How does a binder grip a surface that mixes greasy side chains, acidic groups and exposed strand backbone, each with its own chemical demands? That is the problem posed by this site on an adhesin from Bacillota, and the binder here is a 123-residue nanobody. All structures and binding outcomes below come from computer prediction, and none has been measured at the bench.

Target sequence, possibly a single domain of the adhesin: MKITNEAKPQIEQVLNDKNAQGLMMEVHESCCGKSPVFALVVFDENDNPELVNGIKVLIPEQYRDLAEKITIDLIDGELFVTGVEEHECCGHHDHDEGHCCHHNE

Starting nanobody: EVQLVESGGGLVQAGGSLRLSCAASGFTVRYYLMGWYRQAPGKQRVVVASIDFNGNIDYSNSVKGRFTISRDNAKNTVYLQMNSLKPEDTAVYYCAKVVVWGPDGRFGPHYYWGQGTQVTVSS

Predicted complex (target, then binder):
């Protein structure tokens, strides 16, 4: 997992504004694949977060492979998670939405 | 799998009390911003109360002094104590887990909702 130098100060500001200590990674699963999601957290003595460009991130080991593919970046003044592969779903390949395909959504 | 199951709703006369419960599974409520929201028929879902990972609590102005949010980390459950109920409090009440990056990769609040529990306050 990577955090760009451009993203780092914006993440630090969010952490400070909310009195959080770091990020907790989870995975949202859909028909279009696995998407990382992050929550703000305060760690207890038993948590073992890792440092990613100086930001504490708690990554459950079951998500390690996905975590190694992703980057938190600052793009056009907004924070984004990038590096997530777009998956085909719905059996159609000619829809161009730029993110996962949603059935009945 | 993240699941939120609300319970404790029902019919109550104005001035009465109810206690709502939100039992969570698939995650630990202690780590997250958790909230109660409500939706009256034909209206948008709006925030009622929230509790964060530091225990900081926020209420909407319409419920301050009447409603109390709390969390039991041992039971992985969030509560909403509702006192001095009014007919205007009639709604479906939803528990929510809030994250800051949703599955689209965008920064901003993303909500995981329970099924809801109906609260009806008669005059």
């Amino acid at each position: 997992m990577k955090i760009t130098n451009e993203a780092k100060p914006q993440i630090e500001q969010v952490l400070n504004d909310k009195n959080a200590q770091g990020l907790m990674m989870e995975v949202h699963e859909s028909c279009c694949g696995k998407s990382p999601v992050f929550a703000l957290v305060v760690f207890d003595e038993n948590d073992n977060p890792e440092l990613v460009n100086g930001i504490k991130v708690l990554i459950p080991e079951q998500y390690r492979d996905l975590a190694e593919k992703i980057t938190i970046d600052l793009i056009d003044g907004e924070l984004f998670v990038t590096g997530v592969e777009e998956h085909e779903c719905c059996g159609h390949h000619d829809h161009d939405e730029g993110h996962c395909c949603h059935h009945n959504e | 799998e993240v699941q939120l199951v609300e319970s404790g709703g029902g019919l109550v006369q104005a001035g009465g009390s109810l206690r709502l419960s939100c039992a969570a599974s698939g995650f630990t409520v202690r780590y997250y911003l958790m909230g109660w929201y409500r939706q009256a028929p034909g209206k948008q879902r709006v925030v009622v109360a929230s509790i964060d990972f530091n225990g900081n609590i926020d209420y909407s102005n319409s419920v301050k002094g009447r409603f109390t949010i709390s969390r039991d980390n041992a039971k992985n459950t969030v509560y909403l104590q509702m006192n001095s109920l009014k007919p205007e409090d009639t709604a479906v009440y939803y528990c929510a887990k809030v994250v800051v990056w949703g599955p689209d990769g965008r920064f901003g609040p993303h909500y995981y909702w329970g099924q809801g529990t109906q609260v009806t306050v008669s005059s």

Numbering runs sequentially along each chain, without an antibody scheme. Every mutation is in the binder and is compared with the reference, the best design so far, beginning with the starting nanobody.

## Trial 1: position 53

Problem: Binder Phe53, in CDR2, rests against target Ala20, Leu40, Val41 and Val42. What does p.Phe53Ile do?

Solution: Predicted binding is about the same, so the reference stays. Isoleucine reaches the same residues, and binder Tyr32 adds contact with target Met24. This patch apparently accepts a hydrophobic side chain without a ring.

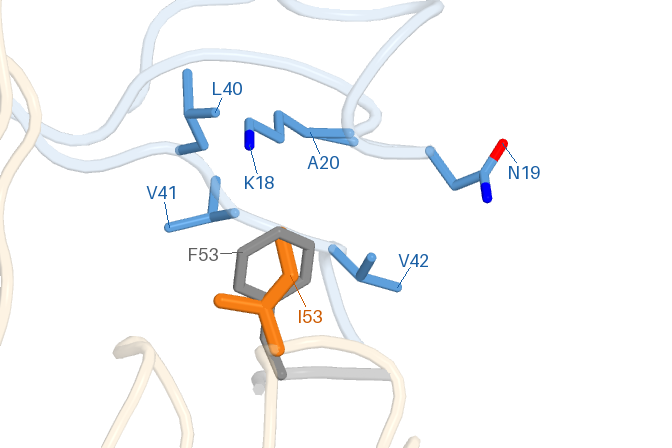
Mutation p.Phe53Ile, with the old side chain gray, the new one orange and target residues, including Ala20, Leu40, Val41 and Val42, blue. These views use one predicted model apiece and draw its polar contacts as dashes; some don't hold up in repeat predictions, and the text doesn't count them.

## Trial 2: position 100

Problem: In CDR3, binder Val100 hydrogen-bonds backbone to backbone with target Phe38 and touches target Ala39 and Leu40. How does p.Val100Thr fare?

Solution: Little changes in predicted binding, and valine is kept. Threonine preserves the backbone bond and the target Leu40 contact but loses Ala39, while binder Tyr32 gains target Met24. Its valine-like shape probably explains the tolerance.

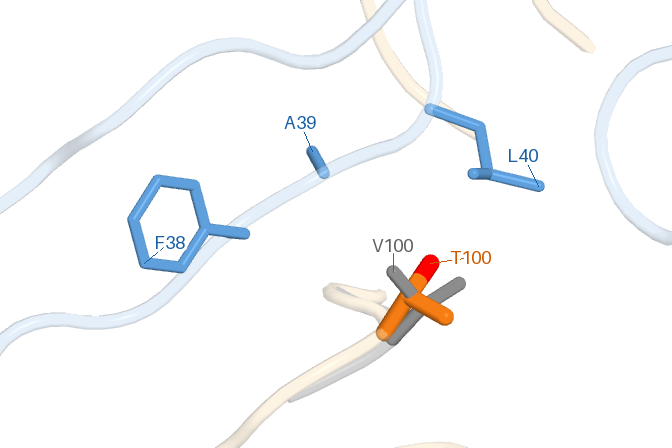
Mutation p.Val100Thr beside target Phe38, Ala39 and Leu40.

## Trial 3: position 101

Problem: Binder Trp101, in CDR3, sits among target Leu23, Phe38, Ile72, Leu79 and Val81, and pairs its backbone with that of Phe38. What follows from p.Trp101Ile?

Solution: Predicted binding is weaker. The nanobody can no longer be placed reliably, so its new contacts are unknown. A short, branched side chain may fill this hydrophobic pocket poorly.

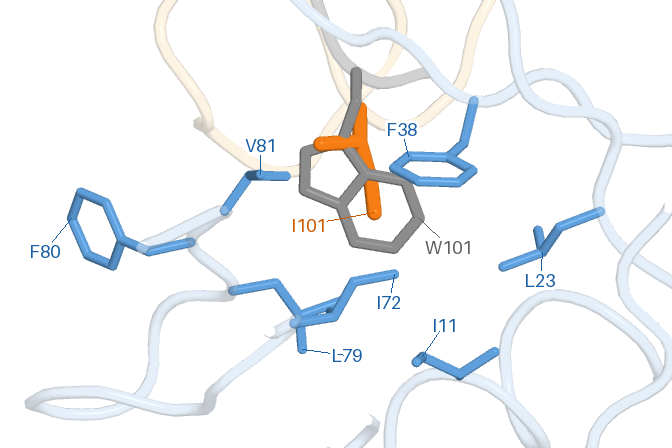
Mutation p.Trp101Ile among target Leu23, Phe38, Ile72, Leu79 and Val81.

## Trial 4: position 107

Problem: Binder Phe107, in CDR3, lies against target Val14 and Leu79, with a backbone hydrogen bond to the latter. What is the effect of p.Phe107Gly?

Solution: The mutation weakens predicted binding and leaves the bound arrangement uncertain. Glycine removes the ring and adds flexibility, which likely costs both packing and backbone pairing.

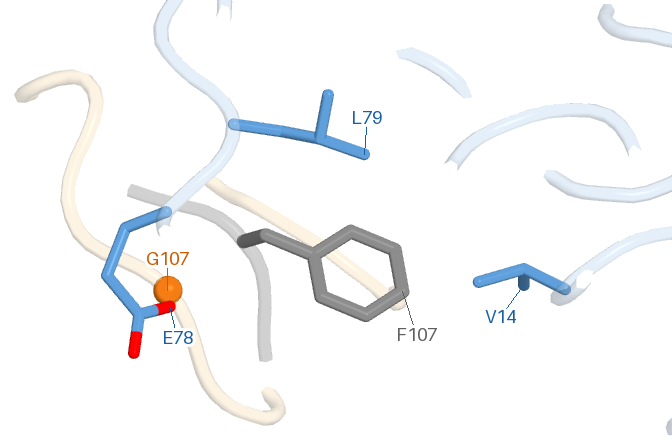
Mutation p.Phe107Gly with target Val14, Glu78 and Leu79.

## Trial 5: position 102

Problem: Binder Gly102, in CDR3, only grazes target Pro36 and Val37. What happens with p.Gly102Thr?

Solution: Weaker binding is predicted, with no dependable model of the complex. The loop may need glycine's backbone freedom, or may lack room for a side chain.

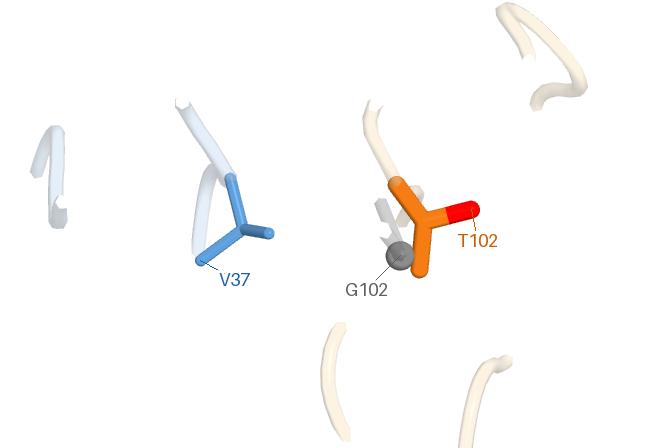
Mutation p.Gly102Thr near target Val37.

## Trial 6: position 100

Problem: Binder Val100 pairs with the target Phe38 backbone and contacts target Ala39 and Leu40. How does p.Val100Lys compare?

Solution: Predicted binding comes out weaker. No trustworthy placement emerges. Since threonine is tolerated here, lysine's length or charge is a likelier cause than polarity alone.

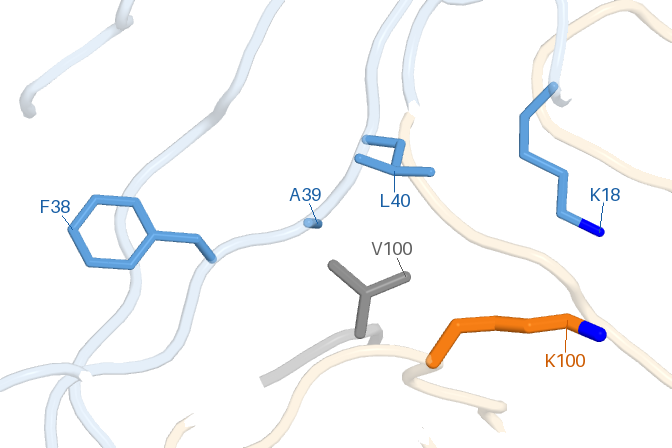
Mutation p.Val100Lys with target Lys18, Phe38, Ala39 and Leu40.

## Trial 7: position 32

Problem: Binder Tyr32, in CDR1, hydrogen-bonds to target Glu26 and leans on it and on target Ala39. What does p.Tyr32Phe bring?

Solution: Predicted binding is stronger, and this variant becomes the reference. The ring keeps its packing partners without the hydrogen bond. Perhaps that bond does not repay the cost of stripping water from the hydroxyl.

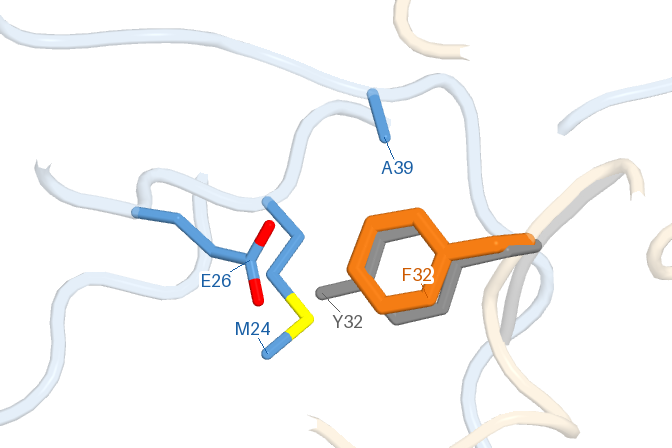
Mutation p.Tyr32Phe beside target Met24, Glu26 and Ala39.

## Trial 8: position 101

Problem: Binder Trp101 occupies the pocket lined by target Leu23, Phe38, Ile72, Leu79 and Val81. How does p.Trp101Phe fare?

Solution: Far stronger predicted binding makes this the reference, now carrying Phe32 and Phe101. The new residue keeps the backbone bond to target Phe38 and most pocket contacts, trading target Leu23 for Phe80. Given the isoleucine result, the pocket seems to favor a flat aromatic group, with the smaller ring fitting more comfortably.

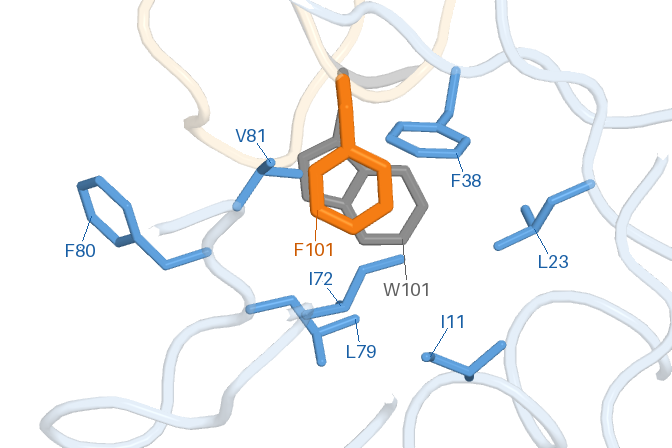
Mutation p.Trp101Phe among target Leu23, Phe38, Ile72, Leu79, Phe80 and Val81.

## Trial 9: position 111

Problem: Binder Tyr111, in CDR3, has no lasting contact with the target. What comes of p.Tyr111Glu?

Solution: Predicted binding is weaker. Glutamate also finds no regular partner, and binder Pro103 loses its packing against target His28. The effect may be indirect, through loop shape or added negative charge near an acidic target.

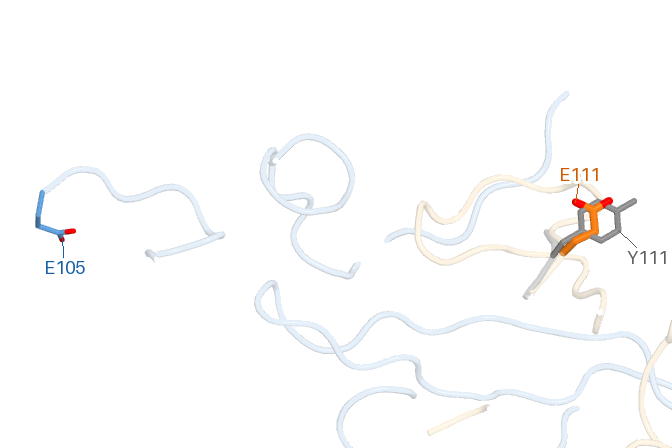
Mutation p.Tyr111Glu with target Glu105.

## Trial 10: position 101

Problem: Binder Phe101 pairs with the target Phe38 backbone and nestles among target Phe38, Ile72, Leu79, Phe80 and Val81. What does p.Phe101Asn do?

Solution: It weakens predicted binding. Asparagine hydrogen-bonds to the backbone of target Pro36 and Phe38 but packs only against Val81. Other contacts shift both ways: binder Phe32, Phe53 and Val100 gain some, while Pro103 and Phe107 lose some. Polar bonds apparently cannot replace a filled pocket.

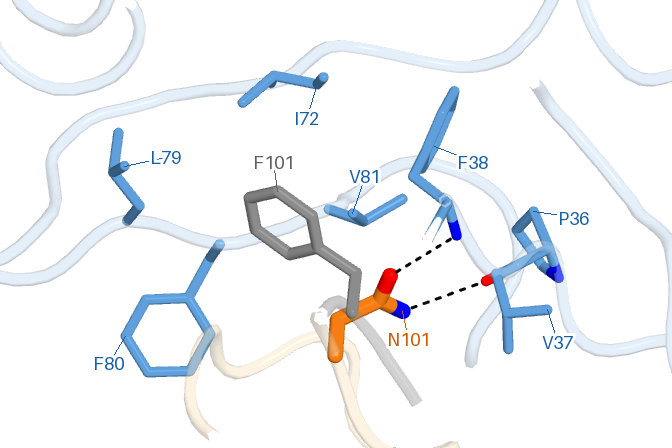
Mutation p.Phe101Asn with target Pro36, Phe38, Ile72, Leu79 and Val81.

## Trial 11: position 112

Problem: Binder Tyr112, in CDR3, hydrogen-bonds to target His28. How does p.Tyr112Arg compare?

Solution: This variant has weaker predicted binding. Arginine merely brushes the histidine, suggesting that tyrosine's rigid ring positions a hydrogen-bonding group better than a flexible chain does.

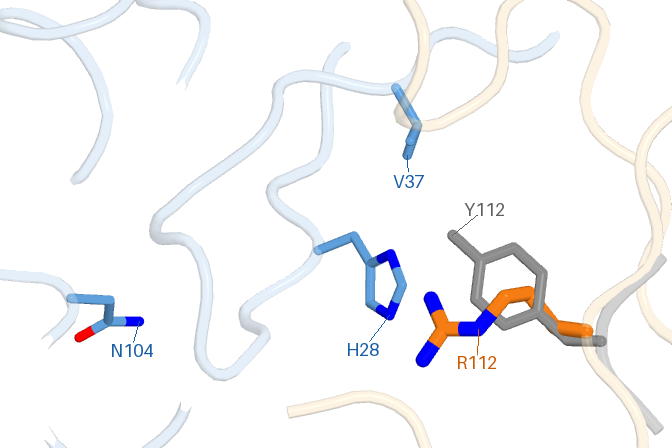
Mutation p.Tyr112Arg near target His28, Val37 and Asn104.

## Trial 12: position 32

Problem: Binder Phe32 lies over target Glu26 and Ala39. What follows from p.Phe32Ser?

Solution: Predicted binding weakens. Serine makes no consistent target contact, although binder Phe53 picks up target Val41. Together with the tyrosine comparison, this points to ring packing as the useful feature here.

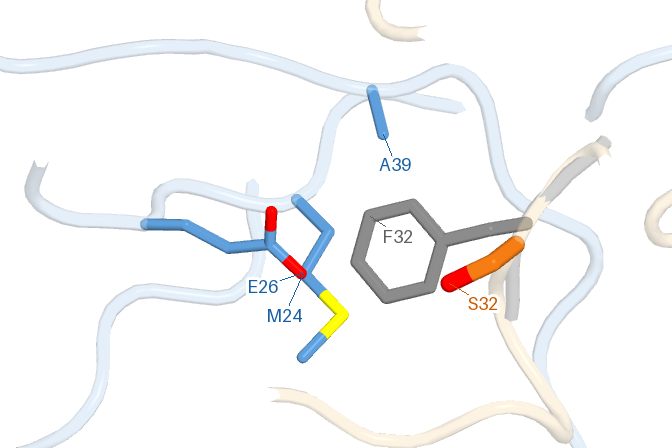
Mutation p.Phe32Ser beside target Met24, Glu26 and Ala39.

## Trial 13: position 26

Problem: Binder Gly26, in CDR1, makes only glancing contact with the target's Glu26. What happens with p.Gly26Thr?

Solution: Stronger binding is predicted, so Thr26 joins Phe32 and Phe101 in the reference. Threonine has no stable target contact, but binder Phe32 now reaches target Met24. The contacts do not settle the cause, though a steadier CDR1 is plausible.

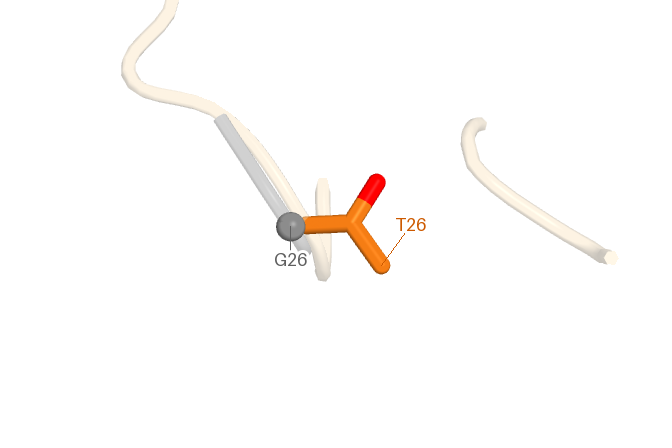
Mutation p.Gly26Thr, with no target residue near enough to draw.

## Trial 14: position 33

Problem: Binder Leu33, in CDR1, does not steadily engage the target. What is the effect of p.Leu33Glu?

Solution: Predicted binding is essentially unchanged, and the reference keeps leucine. Glutamate makes no regular contact either, which probably explains the tolerance.

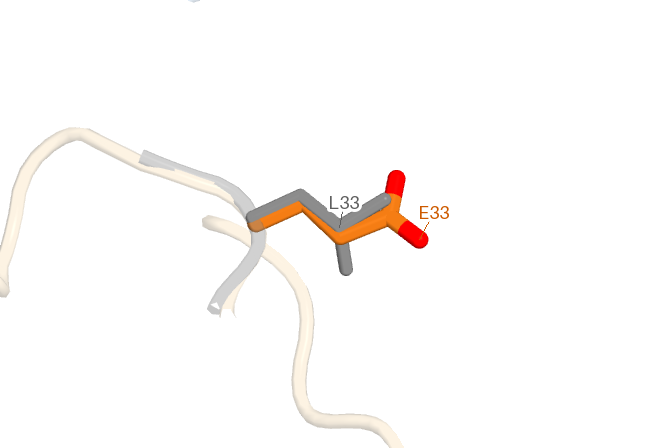
Mutation p.Leu33Glu, with no target residue within drawing range.

## Trial 15: position 97

Problem: Binder Lys97, in CDR3, forms a salt bridge with target Glu26. How does p.Lys97Arg fare?

Solution: Predicted binding is far weaker. Arginine keeps the bridge, and binder Arg106 gains one with target Glu78. However, binder Phe32 loses target Met24, and binder Val99 loses target Ala39. The bulkier charged group may disturb nearby packing, though these shifts hardly explain so large a drop.

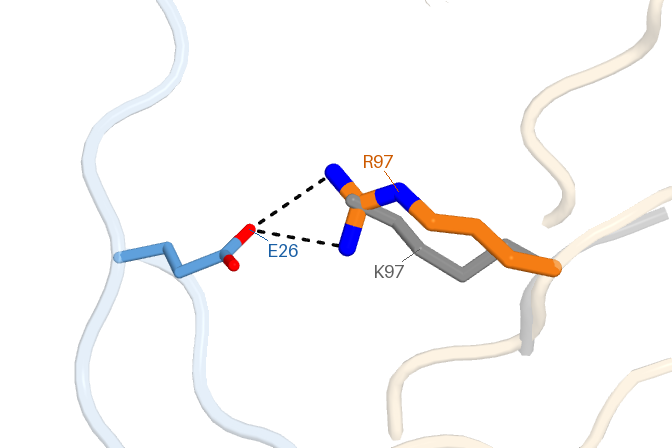
Mutation p.Lys97Arg beside target Glu26.

## Trial 16: position 101

Problem: Binder Phe101 contacts target Phe38, Ile72, Leu79, Phe80 and Val81. What does p.Phe101Leu bring?

Solution: The result is far weaker predicted binding, and the complex cannot be modelled with confidence. As with isoleucine, hydrophobicity alone seems insufficient without an aromatic ring's shape and reach.

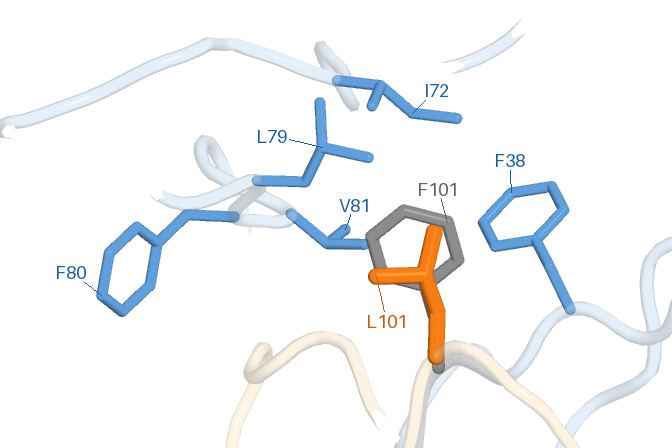
Mutation p.Phe101Leu among target Phe38, Ile72, Leu79, Phe80 and Val81.

## What the predictions favor

The best design overall is p.Gly26Thr/p.Tyr32Phe/p.Trp101Phe, with far stronger predicted binding than the start and a confidently modelled interface.

Its sequence: EVQLVESGGGLVQAGGSLRLSCAASTFTVRYFLMGWYRQAPGKQRVVVASIDFNGNIDYSNSVKGRFTISRDNAKNTVYLQMNSLKPEDTAVYYCAKVVVFGPDGRFGPHYYWGQGTQVTVSS

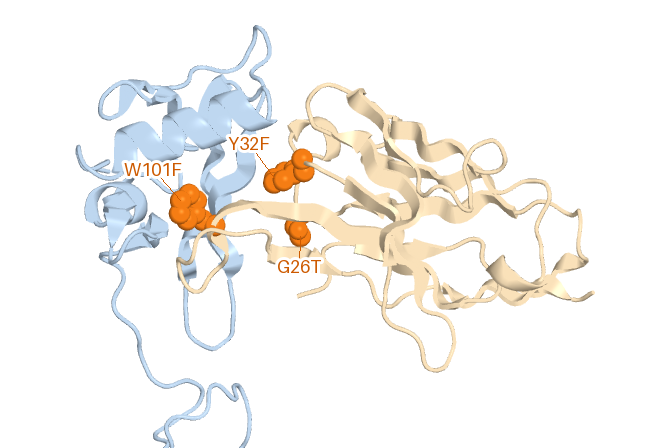
The whole final complex, with the target pale blue, the binder pale orange and side chains that differ from the start as orange spheres.

The predictions favor a CDR3 that pairs its backbone with the target's strands: binder Val100 and Phe101 with target Phe38, binder Gly105 with target Val81, and binder Phe107 with target Leu79. Within this loop, they favor phenylalanine in the pocket at 101, compact valine or threonine at 100, glycine at 102 and a retained ring at 107.

Around that core, they favor phenylalanine at binder position 32, a hydrophobic side chain at 53 and threonine over glycine at 26. Binder Lys97 meets target Glu26, and binder Tyr112 bonds to target His28. Binder Arg30 and Tyr31 engage the acidic loop holding target Asp44 and Asp47, though no trial tests them.

In the binder, the predictions argue against isoleucine, leucine or asparagine at 101, lysine at 100, threonine at 102, glycine at 107, serine at 32, glutamate at 111 and arginine at 97 or 112. Across this site, they appear to reward a close fit of shape more than an extra hydrogen bond or salt bridge.